User: An exposed tryptophan sits on a strand of my target, phosphoheptose isomerase from Myxococcia, among charged loops and helices. What does a nanobody need to bind there?

Target: MTDFERFTAKYYDDLIDTIRRLDRRALRPVLDVLMTVAERGSTLWIAGNGGSAALADHTACEISKGTHANSEPPIHAVSLTANGPMMTALANDVAYDQVFSRQLEFYLDEGDALLFVSTSGNSPNVLEACRYARKCKAPTIAFVGYQGGELAHLADHVVHAEVDNCGIAEDVLQSVMHVLTQYIEAKRKGGLG

Starting nanobody: EVQLVESGGGLVQPGGSLRLSCAASGSSISRYVNAWYRQAPGKGRELVAGIREDGKTFYADSVKGRFTISRDNAKNTLYLQMNSLRPEDTAVYYCAFKIYEVLGGPPIKYWGQGTLVTVSS

The two are predicted to dock like this:
């Protein structure tokens, strides 16, 4: 077995182990928040950095488009990283630590909820936004990896991919988004046996 | 441009009723999530009731069973029937319309100027 084959075997073994250790009970509160947002016609705001920004953008798409079925309106999810001019303006004119919290000052309404994706759980701009959302009494969800960071203690609901690998954490956390959106779509279509 | 004008506020005794109206112009009311908010003196703005794009209604717990939200698409008007009014319902009531023009994008919101409801003996 080559070094490459040994590396890929270990990577996928660690991924499978992380999935097996994931506390699936943590998914129910997340589902409940999503369904409450849907019932109210409110907005789910999603934020993350780097690869977690890509997850945030993808999750917004999946929740909005992927839960649309029949005459049900989409569950409205919006990524705070999707507007590049807004991100750069806030980073330049205010502070990078406030790029998400300042957008919530503009947009957040009663009935809205937050989903934060941060594998470290320690990104200052995510923590600031979580503190702001909690001050406004908006429900907060954290998707975290590694040891969960400060975010795992600050958010109302936590999904924790417990692994010391950013890529594996992101893969597992993205799979949770797919599980939730596929479940909601199936329920809305009447397709669960 | 959407414009919203509330009416129907006033002074009423506890246990009484009022019907608020929100006349909309510039776009069809049925394109929006329609909602009533209220703001009591010294308090933050509170969601009271709403109608989703699909016509389903929702209510804050504090008003369930007492308030009824409805709309008349032909008149382009949103209503709030408020029964069994209590002193704690005293507030400025605002109608708001919200639309998501881009899937996954932020909503655009329009607000009325508000109408005062006072519940006191």
């Amino acid at each position: 077995m080559t070094d490459f084959e040994r590396f890929t075997a270990k990577y996928y073994d660690d991924l499978i182990d992380t999935i097996r250790r994931l506390d699936r009970r943590a998914l129910r509160p997340v589902l409940d928040v999503l369904m409450t947002v849907a019932e109210r016609g409110s907005t789910l705001w999603i934020a993350g950095n780097g690869g977690s920004a890509a997850l945030a953008d993808h999750t917004a798409c999946e929740i909005s488009k992927g839960t649309h079925a029949n005459s049900e309106p989409p569950i409205h999810a919006v990524s705070l990283t999707a507007n590049g001019p807004m991100m750069t303006a806030l980073a330049n004119d205010v502070a990078y630590d406030q790029v998400f919290s300042r957008q919530l000052e503009f947009y957040l309404d009663e009935g809205d909820a937050l989903l934060f994706v941060s594998t470290s759980g320690n990104s200052p701009n995510v923590l600031e936004a979580c503190r702001y959302a909690r001050k406004c009494k908006a429900p907060t969800i954290a998707f975290v990896g590694y040891q969960g960071g400060e975010l795992a203690h600050l958010a109302d609901h936590v999904v924790h991919a417990e692994v010391d690998n950013c890529g594996i954490a992101e893969d597992v956390l993205q799979s949770v988004m797919h599980v939730l959106t596929q479940y909601i779509e199936a329920k809305r279509k009447g397709g669960l046996g | 441009e959407v414009q919203l004008v509330e009416s129907g506020g006033g002074l009423v005794q506890p246990g009484g009723s009022l019907r608020l109206s929100c006349a909309a112009s510039g776009s069809s009311i049925s394109r929006y999530v329609n909602a009533w908010y209220r703001q009591a003196p010294g308090k933050g703005r509170e969601l009271v009731a709403g109608i989703r794009e699909d016509g389903k209604t929702f209510y804050a717990d504090s008003v369930k069973g007492r308030f009824t939200i409805s709309r008349d698409n032909a008149k382009n008007t949103l209503y709030l029937q408020m029964n069994s009014l209590r002193p704690e319902d005293t507030a400025v009531y605002y109608c708001a319309f919200k639309i998501y023009e881009v899937l996954g994008g932020p909503p655009i919101k329009y607000w009325g100027q508000g109408t005062l409801v006072t519940v006191s003996s």

Model: That tryptophan is target W45, and the nanobody's CDR3 rests against it. Numbering is sequential along each chain, not an antibody scheme. All structures and binding effects here are computational estimates that only experiments could confirm.

User: The first candidate has Y100→M and G105→D in CDR3. Y100 hydrogen-bonds to target T43 and packs against H76, while G105 grazes V78. What happens?

Model: Predicted binding is sharply reduced, with no reliable pose. Methionine lacks tyrosine's ring and hydroxyl, a plausible cause, though the aspartate could contribute.

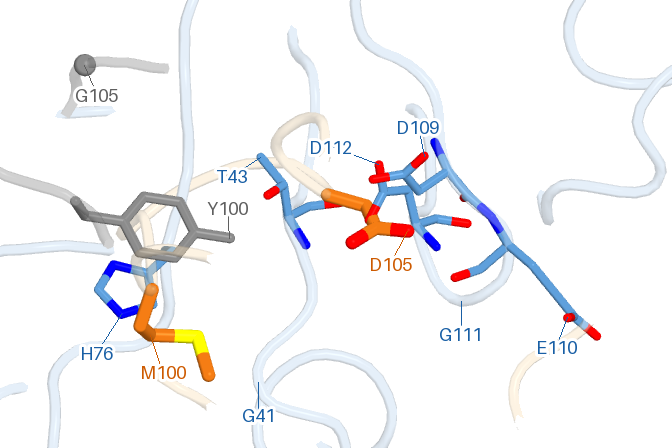
Y100→M and G105→D overlaid on the earlier pose near target T43 and H76, with old side chains gray, new ones orange and target residues blue. Only one of the repeated predictions is pictured each time, with dashes for its possible hydrogen bonds; the text goes by what most predictions agree on, which may be fewer bonds.

User: What about K98→R with L103→M, also in CDR3? K98 hydrogen-bonds to the backbone of target G41, and L103 lies against S64, K65 and P74.

Model: The pair is predicted to be damaging. No dependable pose emerges, so neither the bulkier cation nor the more flexible methionine can be singled out.

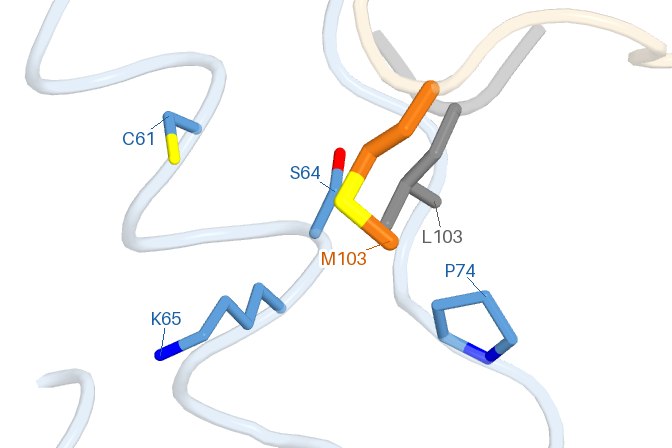
L103→M beside target S64, K65 and P74.

User: And V33→Q in CDR1 with L103→P? V33 only brushes target G41, and L103 has the contacts just described.

Model: Predicted binding is improved, and this becomes the working design. Q33 packs against target G41 and hydrogen-bonds to its backbone, while P103 makes no lasting contact. The amide's new bond may outweigh the lost packing, or proline may stiffen the loop helpfully.

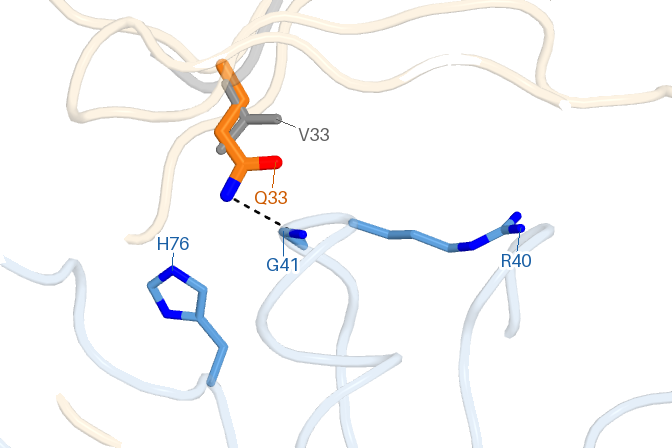
V33→Q near target R40, G41 and H76.

User: Next is R52→H in CDR2 with Y100→D. R52 hydrogen-bonds to target A38's backbone, forms a salt bridge with E72 and packs against P73. Y100 meets T43 and H76.

Model: This is expected to reduce affinity greatly, and the complex cannot be modelled with confidence. Histidine lacks arginine's reach and steady charge, and aspartate has no ring, so either loss could matter.

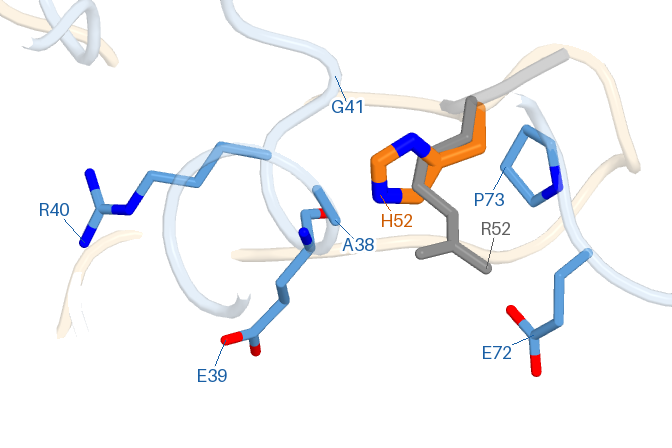
R52→H overlaid on the earlier pose, near target A38, E72 and P73.

User: How does P106→R fare? This CDR3 proline packs against target W45 and Y107.

Model: It is predicted to be highly damaging. Arginine keeps both contacts and hydrogen-bonds to target Q103, but binder framework residue Y37 loses its hydrogen bond to target D109. Proline's compact, rigid ring probably seats the loop better on this aromatic patch.

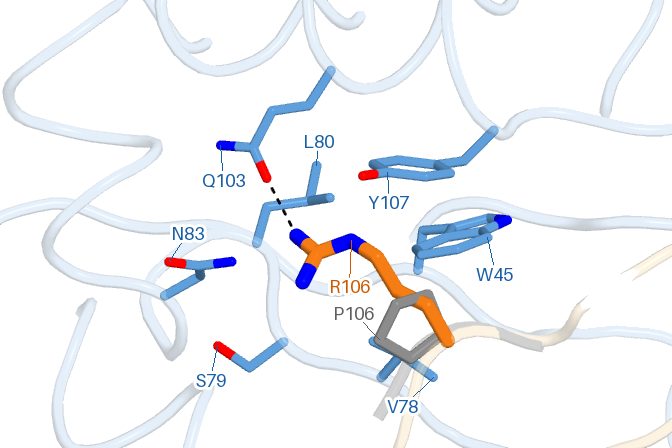
P106→R among target W45, Q103 and Y107.

User: What of G105→P, where glycine skims target V78?

Model: Predicted binding is reduced. Proline touches V78 just as lightly, so contacts offer no explanation; its restricted backbone may not suit the loop here.

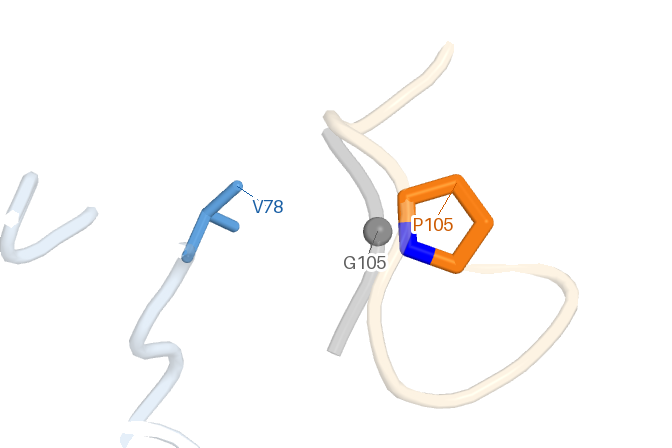
G105→P next to target V78.

User: Suppose CDR2 takes R52→T and E53→P. R52 engages target A38, E72 and P73, and E53 hydrogen-bonds to H76.

Model: A large drop in affinity is expected, and no trustworthy pose remains. Threonine cannot form the salt bridge, and proline's side chain cannot hydrogen-bond, but their effects are inseparable here.

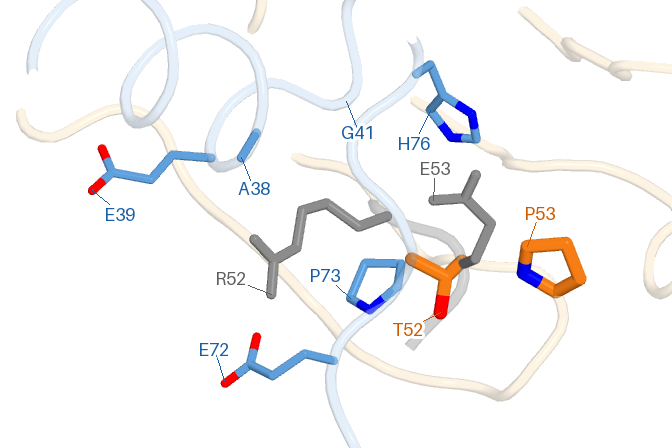
R52→T and E53→P facing target A38, E72, P73 and H76.

User: And E53→H alone, at that hydrogen bond to target H76?

Model: The edit is predicted to be damaging. Histidine makes only glancing contact with H76, suggesting that glutamate is the better partner. A new hydrogen bond from binder K109 to target Y107's backbone does not compensate.

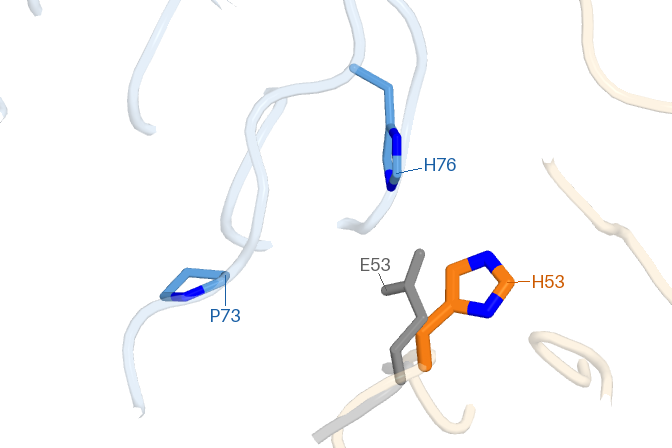
E53→H near target P73 and H76.

User: Consider Y100→L with G105→S. The tyrosine contacts target T43 and H76, and the glycine lightly touches V78.

Model: Predicted binding is greatly reduced, without a credible pose. Leucine is hydrophobic but neither flat nor able to bond to T43, which may explain it, although serine's part is unknown.

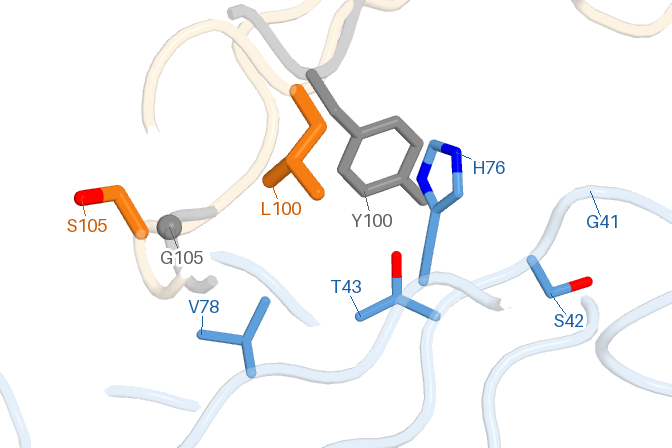
Y100→L and G105→S near target T43, H76 and V78.

User: What if R52→E accompanies G105→P? The arginine contacts target A38, E72 and P73; the glycine grazes V78.

Model: Together they are predicted to be severely damaging, and the placement becomes uncertain. G105→P alone costs less, so R52→E probably adds harm by setting a negative charge near target E72.

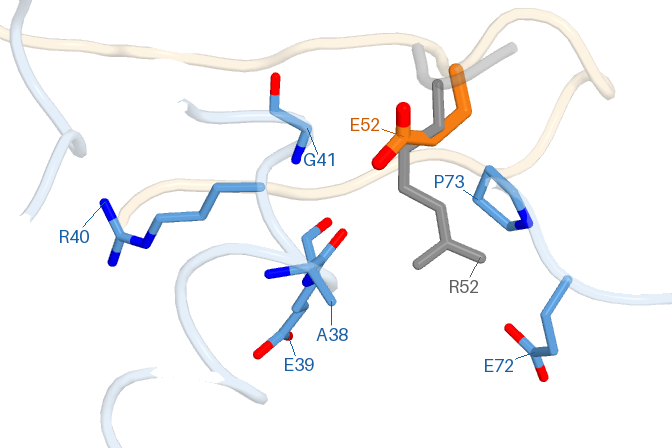
R52→E overlaid on the earlier pose, near target A38, E39 and E72.

User: How about K109→R in CDR3? The lysine forms a salt bridge with target D109.

Model: Predicted binding is essentially unchanged, so the working design keeps lysine. Arginine retains the bridge, packs against D109 and hydrogen-bonds to target Y107's backbone. Binder E53 gains packing with target P73, but binder E46 now approaches the like-charged target E110. Either cation seems to serve.

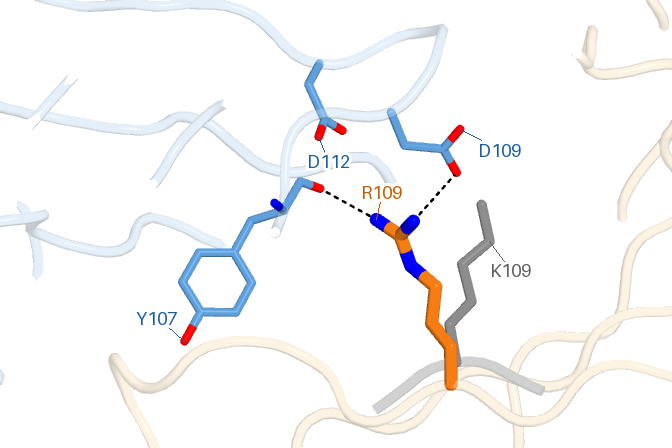
K109→R beside target Y107 and D109.

User: Take E53→P with Y100→F. E53 hydrogen-bonds to target H76, while Y100 packs against it and bonds to T43.

Model: This candidate is expected to reduce affinity substantially, and it yields no convincing pose. Phenylalanine preserves the ring, but both side-chain hydrogen bonds become impossible. Proline might also distort CDR2, so the hydroxyl's own value stays unresolved.

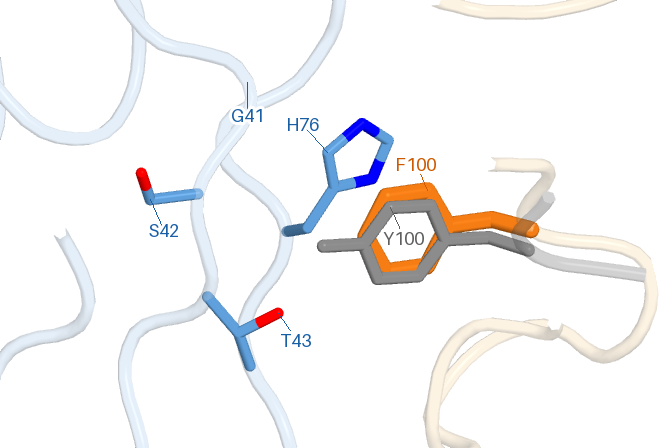
Y100→F near target T43 and H76.

User: What does G105→E do, given glycine's faint contact with target V78?

Model: It is predicted to be advantageous and joins the working design. Glutamate still only skims V78, so the contacts do not account for the gain. An effect on loop shape or longer-range electrostatics is possible.

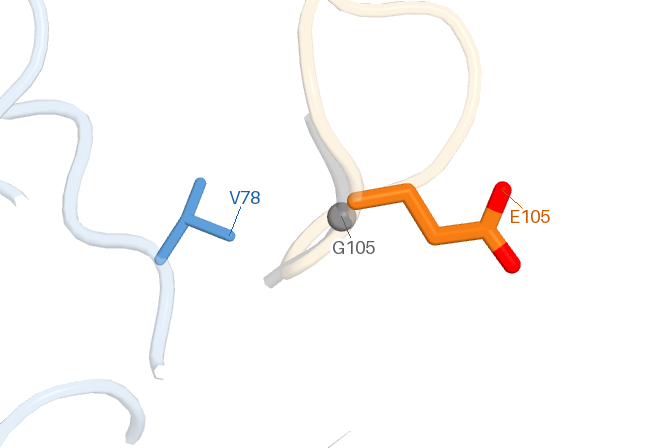
G105→E next to target V78.

User: Now R52→Q with F58→L in CDR2. R52 contacts target A38, E39 and E72, and F58 packs against E39 and R40.

Model: Predicted binding is strongly reduced, leaving the pose unresolved. Glutamine gives up the charge and leucine the aromatic face; either could be responsible.

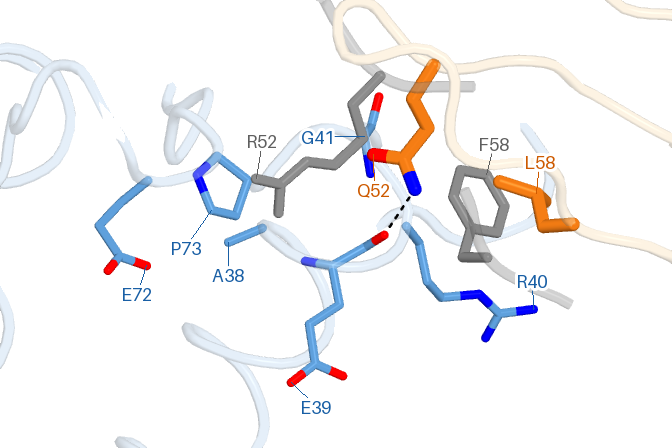
R52→Q and F58→L near target A38, E39, R40 and E72.

User: And G104→R in CDR3? That glycine just brushes target A77 and V78.

Model: The edit is predicted to be very damaging, even though arginine packs against target A60, C61 and S64. The loop may need glycine's small size or backbone freedom here.

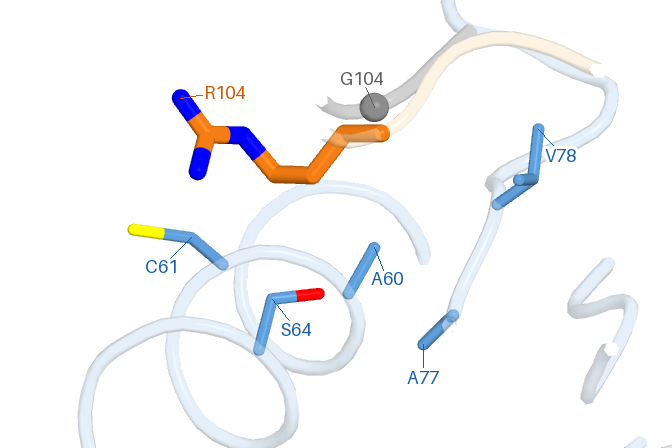
G104→R among target A60, C61, S64, A77 and V78.

User: What about Y100→W? Tyrosine now hydrogen-bonds to target G41's backbone as well as T43, and packs against H76.

Model: It is expected to reduce affinity. Tryptophan keeps the H76 packing but loses both hydrogen bonds, suggesting that a ring alone is not enough.

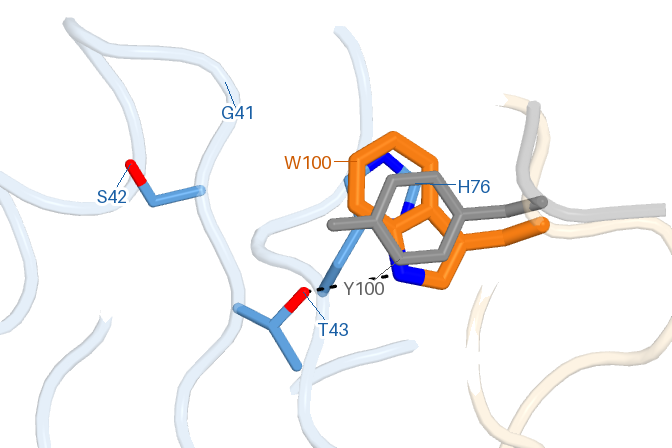
Y100→W near target G41, T43 and H76.

User: And F58→W, where phenylalanine rests on target E39 and R40?

Model: Predicted binding is improved, and the edit is carried forward. Tryptophan preserves both contacts and adds a hydrogen bond to R40's backbone, probably through the ring NH that phenylalanine lacks.

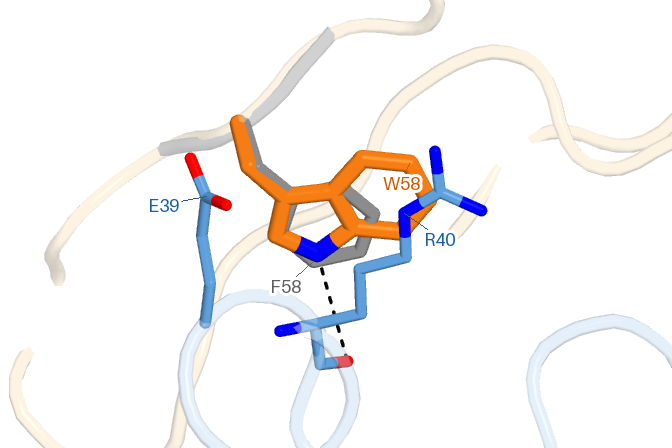
F58→W against target E39 and R40.

User: Which design is best overall, and what does this target want?

Model: The best carries V33→Q, F58→W, L103→P and G105→E. Its modelled interface is confident, and its predicted binding is greatly improved over the start.

Final nanobody: EVQLVESGGGLVQPGGSLRLSCAASGSSISRYQNAWYRQAPGKGRELVAGIREDGKTWYADSVKGRFTISRDNAKNTLYLQMNSLRPEDTAVYYCAFKIYEVPGEPPIKYWGQGTLVTVSS

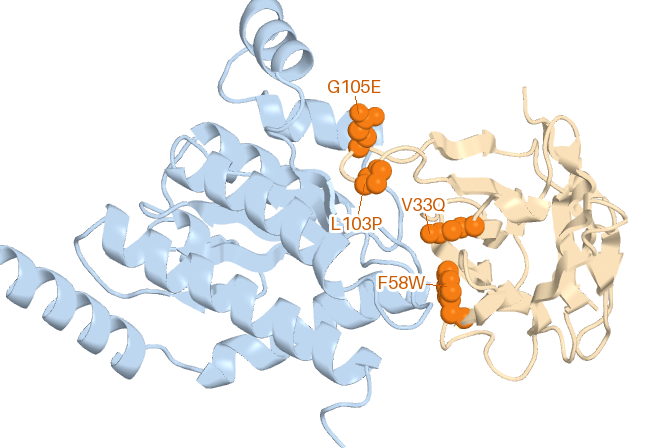
The whole final complex, target pale blue and binder pale orange, with side chains that differ from the start as orange spheres.

The predictions favor hydrogen-bond donors facing the exposed backbone from target A38 to S42, supplied by binder Q33, R52, W58, K98 and Y100. Tyrosine suits position 100 because it also bonds to target T43 and packs against H76, which binder E53 hydrogen-bonds to. Binder P106 and P107 cover target W45. The target's acidic residues pair with cations: binder R52 and K56 with E72, lysine or arginine at binder 109 with D109, and framework R45 with E110.

In CDR3, the predictions also favor glycine at 104 and, for unclear reasons, glutamate at 105. They argue against arginine at 104 or 106, proline at 105, histidine at 53, and replacing Y100 or R52, although R52 only ever changes alongside another edit. Extra contacts alone do not guarantee better predicted binding.